# Fitting a nanobody to 4-oxalocrotonate tautomerase

How can a protein grip a surface where greasy side chains lie among charged ones? This site on 4-oxalocrotonate tautomerase from Alteromonadales, mostly helix with an adjoining loop, mixes leucine and isoleucine with acidic, basic and polar residues. A binder must cover the hydrocarbon without stranding charges away from water.

All structures and changes in binding here come from computation, with none measured.

Target: MPIQVIMSEGLVSKRSAQVLHQQLGQIFLDNHEISDNRFMLPNIVGEVVFVDRELTFSGLAVSPLVIVELRVPAFTFATEVQKKRFISEATELVLSHTHGKLSKESIWVNAVYTVDGMWGIAGQAYTNAQLQQAIVNAE

Starting nanobody: QVQLQESGGGLVQAGGSLRLSCAASGNVDIDDVWGWYRQAPGKEREFVAAILTSGRLFYADSVKGRFTISRDNAKNTVYLQMNSLKPEDTAVYYCASNGLKYWGQGTQVTVSS

Predicted starting complex, target first:
């Protein structure tokens, strides 16, 4: 499950970015009550992408920016509570690491659903049902 | 409009403990996100701990298991309990509140070997 964090260069150190990425993965797992799941934990993957600070934009102007994007199975974020809690906590974690260099208005949190049957892990295609079963079997 | 005052810093030997306090006054939203940060001489300010609006706690890897953030809503106060202190914990410690818009003036922590 890829978690990508795109941010203007200079907002955080590499060490803080590593901690932030780990924390974002952890709140996803906790929010779905799968924090110790032996299938999902190793499949929390992703990266932090630093973008030249002159090449991030808000309001049609050069501006500091953070975008958190998750590519997730369609059965995740199934409830309004799960969506609201993740967005709130992810935003607050970004604020915590940027030390006042960024306002809430410059933080975006989005989830993108993968097409059913196109969840490729280690060369194997999974449907949403097959992923759910793999998670249940590894509880 | 919001004022933050850190206290509880000082000189301590390695392996010792300190408890930092951050008292908030004014139109503070104590149920917002709170953070503790530190800055050592010649270094950038770094994240230490946060307590989120949800009440969930997060720590920098360097302080996990040694430091504990907490809050007391009745006193408008956030705490940082620091145990098993190391010389590398020497820094000025700052608290921040209300989406990290407001910052205290800082309190010095010095850990001697």
């Amino acid at each position: 499950m890829p978690i990508q964090v795109i941010m203007s260069e200079g907002l955080v150190s590499k060490r803080s970015a590593q901690v932030l990425h780990q924390q974002l993965g952890q709140i996803f797992l906790d929010n779905h009550e799968i924090s110790d799941n032996r299938f999902m934990l190793p499949n929390i993957v992703g990266e932090v992408v630093f973008v030249d600070r002159e090449l991030t934009f808000s309001g049609l102007a050069v501006s500091p920016l953070v975008i958190v994007e998750l590519r997730v199975p369609a059965f995740t974020f199934a409830t309004e509570v799960q969506k609201k809690r993740f967005i709130s906590e992810a935003t607050e974690l970004v604020l915590s690491h940027t030390h006042g260099k960024l306002s809430k208005e410059s933080i975006w949190v989005n989830a993108v659903y993968t097409v059913d049957g196109m969840w490729g892990i280690a060369g194997q295609a999974y449907t949403n049902a097959q992923l759910q079963q793999a998670i249940v079997n590894a509880e | 409009q919001v004022q933050l005052q850190e206290s509880g810093g000082g000189l301590v030997q390695a392996g010792g403990s300190l408890r930092l306090s951050c008292a908030a006054s004014g139109n503070v939203d104590i149920d917002d996100v709170w953070g503790w940060y530190r800055q050592a001489p010649g270094k950038e300010r770094e994240f230490v701990a946060a307590i989120l609006t949800s009440g969930r706690l997060f720590y920098a890897d360097s302080v996990k298991g040694r430091f504990t953030i907490s809050r007391d809503n009745a006193k408008n106060t956030v705490y940082l309990q620091m145990n098993s202190l190391k010389p590398e914990d020497t820094a000025v410690y700052y608290c921040a509140s209300n989406g990290l818009k407001y910052w205290g003036q800082g309190t010095q922590v010095t850990v001697s070997s």

Numbering runs sequentially along each chain, without an antibody scheme. Mutations are always in the nanobody, and each trial modifies the best design so far, called the parent.

## Trial 1: D32W/S54G/F58L

The binder's Asp32 lies near the target's like-charged Glu92, Ser54 hydrogen-bonds to target Glu89, and Phe58 rests on target Gln23, Ile27 and Leu93. What happens when all three change?

Prediction: The calculation strongly disfavors the variant and finds no reliable pose. Losing the hydroxyl and the ring may both matter.

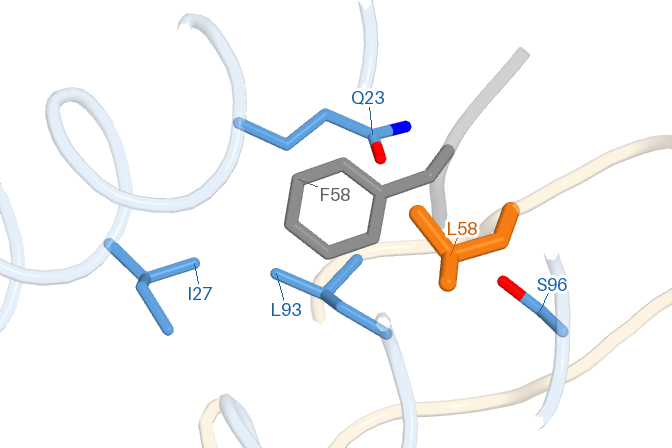
F58L beside target Gln23, Ile27 and Leu93, with the old side chain gray, the new orange and the target blue. These views use one predicted model apiece and draw its polar contacts as dashes; the discussion ignores those that don't recur across predictions.

## Trial 2: D32G/A50G

Asp32 neighbors target Glu92, and Ala50 grazes target Ser96. How does glycine fare at both?

Prediction: This is a poorer predicted binder. Neither glycine holds a contact, and the binder's Tyr37 and Phe47 stop packing against Ser96. Added flexibility may outweigh any relief of repulsion.

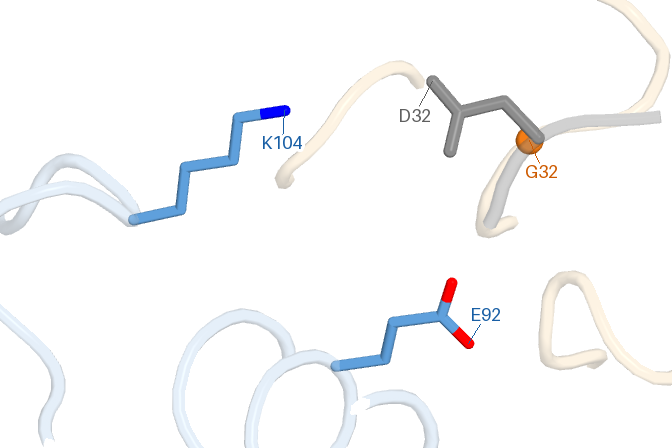
D32G with target Glu92 and Lys104.

## Trial 3: D32S/L52A/Y59F

Asp32 faces target Glu92, Leu52 covers target Glu89, Glu92 and Leu93, and Tyr59 brushes target Val19 and Gln23. What does trimming them do?

Prediction: The result is a far poorer predicted binder, with no dependable placement. Removing leucine's broad packing surface is one plausible cause.

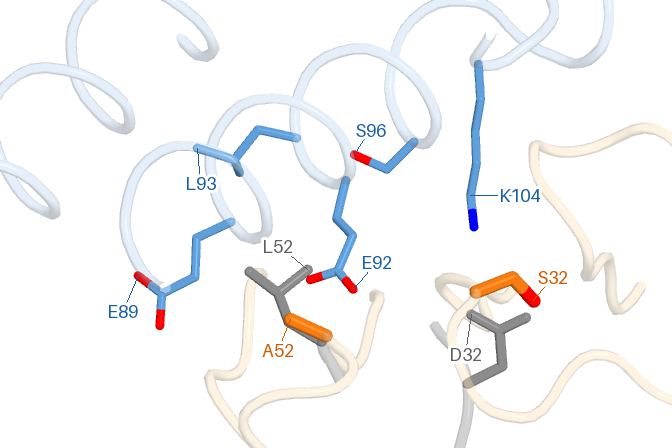
L52A and D32S near target Glu89, Glu92 and Leu93.

## Trial 4: V33L

Val33, in CDR1, packs against target Glu92. What does one more carbon do?

Prediction: The calculation favors it, and the variant becomes the parent. Leu33 keeps Glu92 and reaches target Leu95, probably burying more hydrocarbon. Elsewhere, the binder's Tyr59 gains a backbone hydrogen bond to target Gln23.

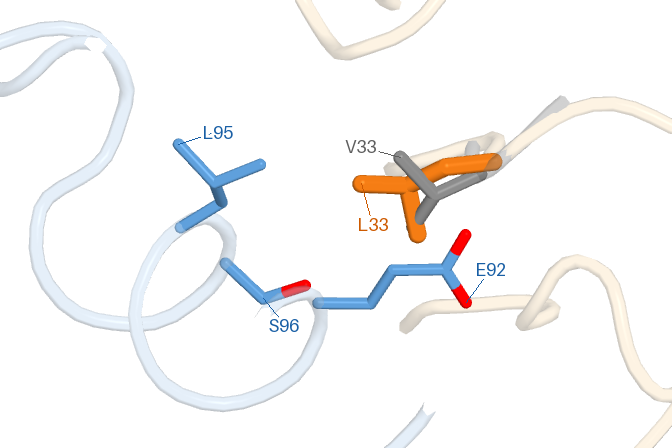
V33L with target Glu92, Leu95 and Ser96.

## Trial 5: L33I/L52I/Y59F

Leu33 touches target Glu92 and Leu95, Leu52 touches target Glu89, Glu92 and Leu93, and Tyr59's backbone bonds to target Gln23. Do close chemical relatives behave alike?

Prediction: The substitutes are disfavored by the calculation. Ile33 misses Leu95 and Ile52 misses Leu93, while Phe59 keeps the backbone bond. Branching nearer the backbone may shorten their reach.

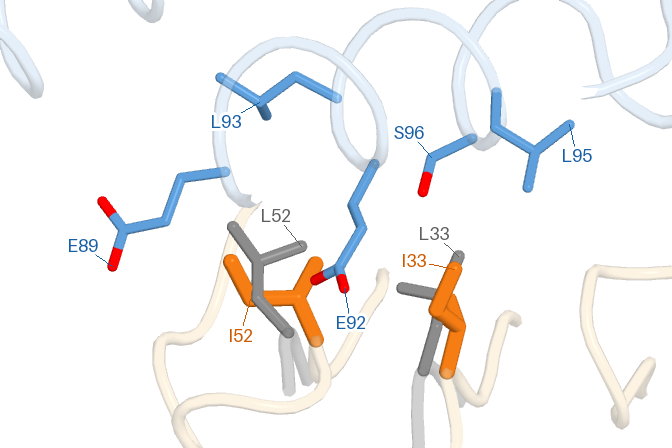
L52I and L33I near target Glu92, Leu93 and Leu95.

## Trial 6: L33Y/T53K/Y59H

Leu33 lies on target Glu92 and Leu95, Thr53 hydrogen-bonds to Glu92 through backbone and side chain, and Tyr59 bonds to target Gln23. How do these polar replacements fare?

Prediction: Computed binding is far poorer. Tyr33 bonds to target Ser96 but leaves Leu95, and His59 loses Gln23. Lys53 keeps only the backbone bond and approaches target Lys104, which probably repels it.

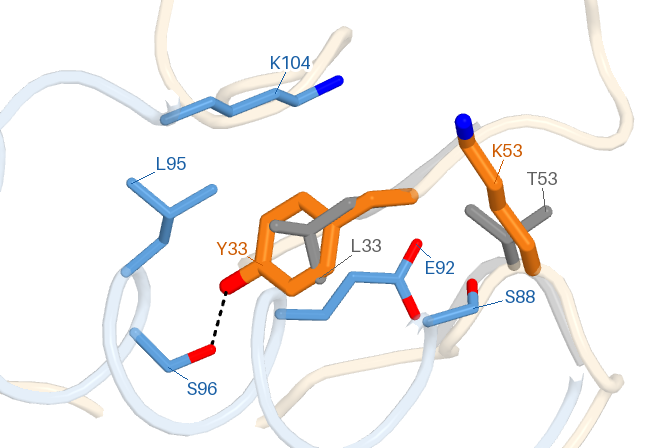
L33Y and T53K with target Glu92, Ser96 and Lys104.

## Trial 7: L33F/T53S/G99Y

Leu33 contacts target Glu92 and Leu95, Thr53 bonds to Glu92, and Gly99 in CDR3 skims Leu95. What comes of two rings and a smaller alcohol?

Prediction: The calculation disfavors the combination. Phe33 adds target Ser96, Ser53 keeps its bonds, and Tyr99 bonds to Glu92 while packing there and on target Leu95 and Lys104. Although the binder's Tyr59 loses its bond, the contacts do not readily explain the decline.

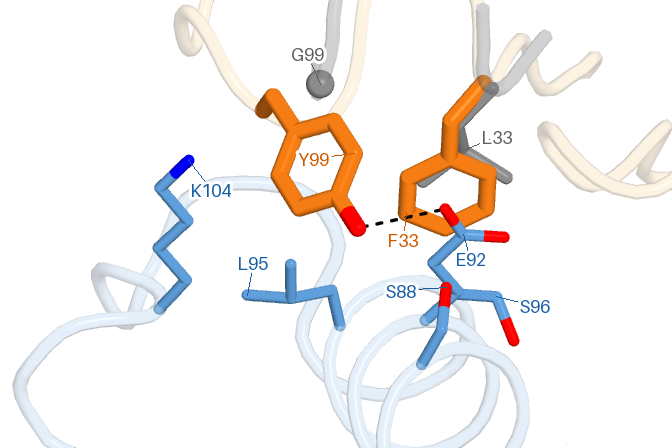
L33F and G99Y near target Glu92, Leu95 and Lys104.

## Trial 8: L33K/S54I

Leu33 packs on target Glu92 and Leu95, while Ser54 bonds to target Glu89. What if the nonpolar position turns charged and the polar one greasy?

Prediction: This is a much poorer predicted binder, whose position is uncertain. Isoleucine cannot replace the hydroxyl's bond, and lysine may sit badly against Leu95.

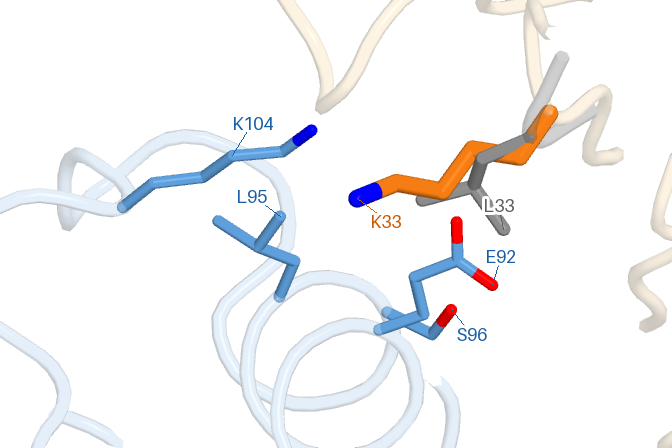
L33K overlaid on the parent's pose, near target Glu92 and Leu95.

## Trial 9: L52Q/R56Y

In CDR2, Leu52 covers target Glu89, Glu92 and Leu93, and Arg56 forms salt bridges with target Asp30 and Glu89. How do neutral polar residues compare?

Prediction: The pair is heavily disfavored by the calculation, and no convincing complex emerges. Lost charge pairing, lost nonpolar packing or both could be responsible.

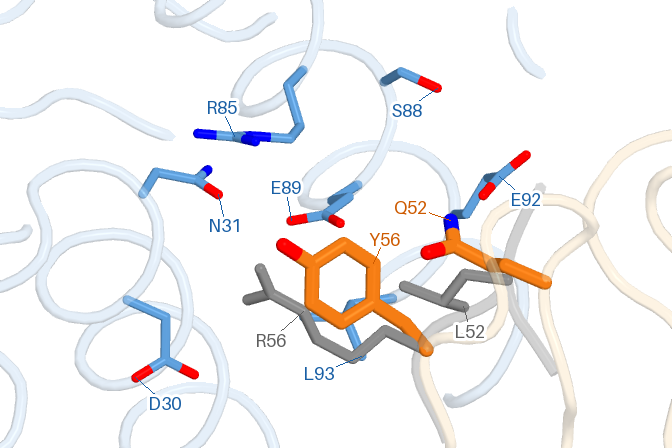
R56Y and L52Q overlaid on the parent's pose, near target Asp30, Glu89 and Leu93.

## Trial 10: D32I/Y59F

Asp32 sits near target Glu92, and Tyr59's backbone bonds to target Gln23. What follows from making both more hydrophobic?

Prediction: The variant is a far poorer predicted binder. Ile32 packs on target Ser88, Glu89 and Glu92, but the nanobody shifts. Phe59 loses Gln23, and the binder's Tyr37 and Phe47 lose packing on target Ser96. The new contacts apparently cost the old fit.

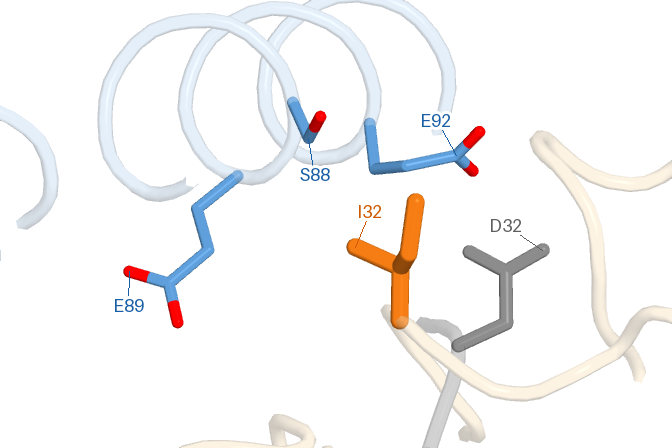
D32I with target Ser88, Glu89 and Glu92, the parent laid onto the new pose.

## Trial 11: L52Y/F58W/L100I

Leu52 and Phe58 flank target Leu93, and Leu100 touches target Leu95. What do larger rings and an isomer bring?

Prediction: They are strongly disfavored by the calculation, which settles on no trustworthy pose. Crowding around Leu93 is a possible explanation.

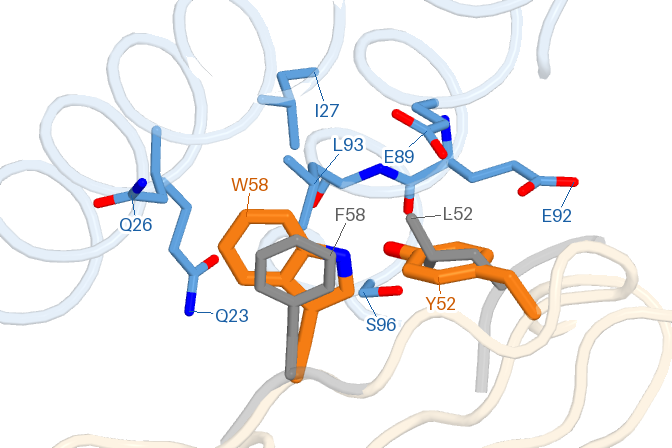
L52Y and F58W overlaid on the parent's pose, near target Ile27, Glu89 and Leu93.

## Trial 12: N98G/G99D

Asn98 has no lasting target contact, and Gly99 only grazes target Leu95. How does this CDR3 change fare?

Prediction: A better predicted binder results, and both mutations carry forward. Asp99 packs on Leu95 and target Lys104, forming a salt bridge with the lysine. That pairing probably helps, though Gly98, which makes no steady contact, may contribute by letting the loop bend.

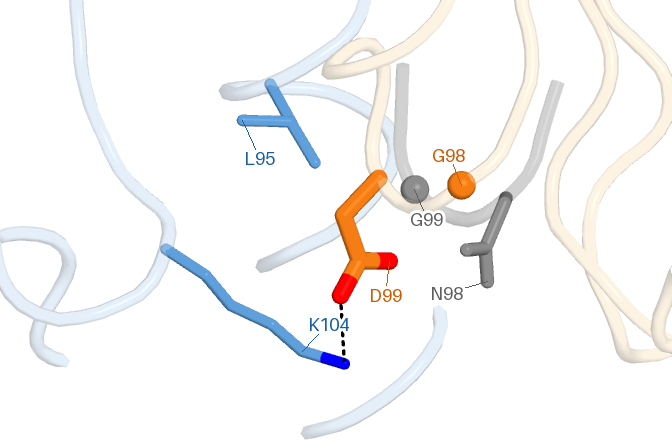
G99D and N98G with target Leu95 and Lys104.

## Trial 13: D29N/L57T/L100M

Asp29 and Leu57 have no steady target partners, while Leu100 now rests on target His99. Does changing them matter?

Prediction: The calculation favors the trio, giving a new parent. Met100 stays on His99, and Asn29 and Thr57 remain out of contact. The binder's Arg45 trades a backbone bond to His99 for packing, and its Asp61 loses a salt bridge to target Arg15. These changes leave the gain unexplained.

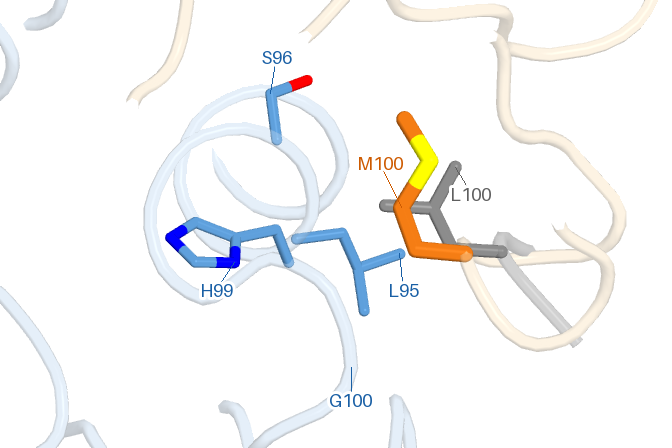
L100M near target Leu95 and His99.

## Trial 14: L33G/D99E

Leu33 covers target Glu92 and Leu95, and Asp99 pairs with target Lys104. What happens when one shrinks and the other lengthens?

Prediction: This is a far poorer predicted binder. Glu99 keeps the salt bridge, but Gly33 scarcely reaches Glu92 and the binder's Met100 leaves target His99. Lost packing is the likelier cause.

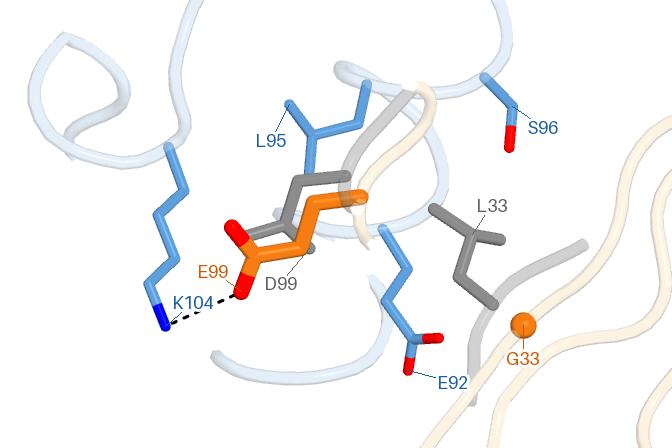
D99E and L33G with target Glu92, Leu95 and Lys104.

## Trial 15: L33F/F58N/M100G

Leu33 touches target Glu92 and Leu95, Phe58 touches target Gln23, Ile27 and Leu93, and Met100 touches target His99. How does redistributing their bulk turn out?

Prediction: The change is disfavored by the calculation. Phe33 adds packing on target Ser96, and Asn58 hydrogen-bonds to it but loses Ile27. The binder's Gly100 gives up His99. The added contacts seemingly fail to repay that lost packing.

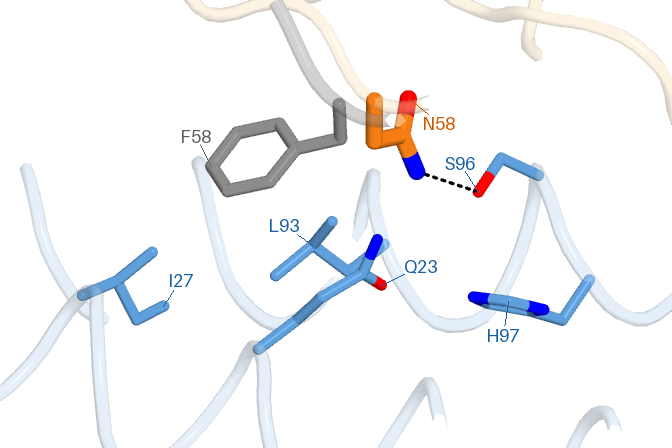
F58N among target Gln23, Ile27, Leu93 and Ser96.

## Trial 16: S54R/Y59F/M100T

Ser54 bonds to target Glu89, Tyr59 bonds to target Gln23, and Met100 packs on target His99. What does this set, with an arginine beside the acid, do?

Prediction: The calculation disfavors it sharply and cannot place it with confidence. Arginine may be too long for serine's spot, though the other mutations could share responsibility.

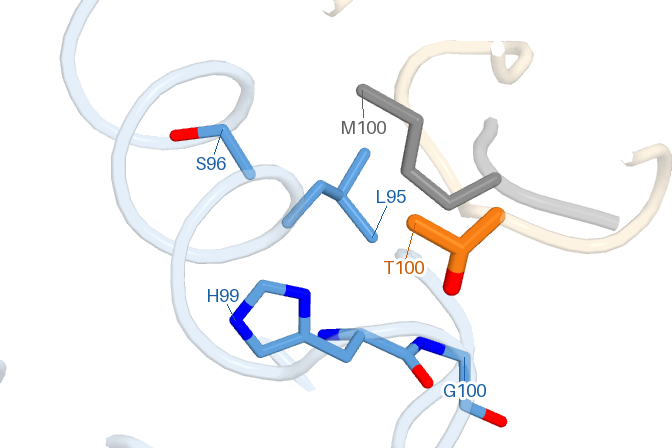
M100T near target Leu95 and His99.

## What the target asks of a binder

The best design comes from trial 13 and carries D29N/V33L/L57T/N98G/G99D/L100M. It is a far better predicted binder than the start, with a confidently modelled interface.

Final nanobody: QVQLQESGGGLVQAGGSLRLSCAASGNVNIDDLWGWYRQAPGKEREFVAAILTSGRTFYADSVKGRFTISRDNAKNTVYLQMNSLKPEDTAVYYCASGDMKYWGQGTQVTVSS

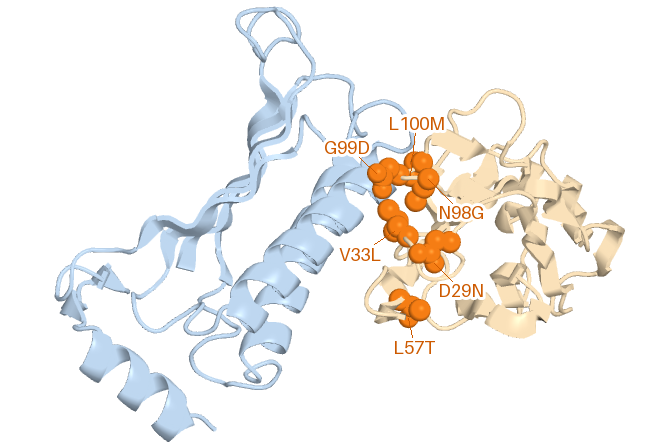
The final complex, with the target pale blue, the binder pale orange and mutated side chains as orange spheres.

The predictions favor nonpolar cover for the target's helical hydrocarbon: leucine at binder position 33 reaching Leu95, leucine at 52 against Glu89 and Glu92, and Phe58 over Ile27 and Leu93. Only Leu33's benefit was isolated, so other preferences are inferred from combinations.

Around that packing, they favor matched polar partners: small hydroxyls at binder positions 53 and 54 for target Glu92 and Glu89, Arg56 for target Asp30 and Glu89, and Asp99 for target Lys104. The binder's Met100 and framework Tyr37, Arg45, Phe47 and Trp103 hold the target stretch from Ser96 to His99.

The predictions argue against stripping side chains from these positions, enlarging the rings or adding new ones around Leu93, and placing positive charge near Lys104. Every variant replacing the binder's Asp32 also fared worse, so an apparent repulsion, like a newly added contact, is best judged by the whole modelled fit.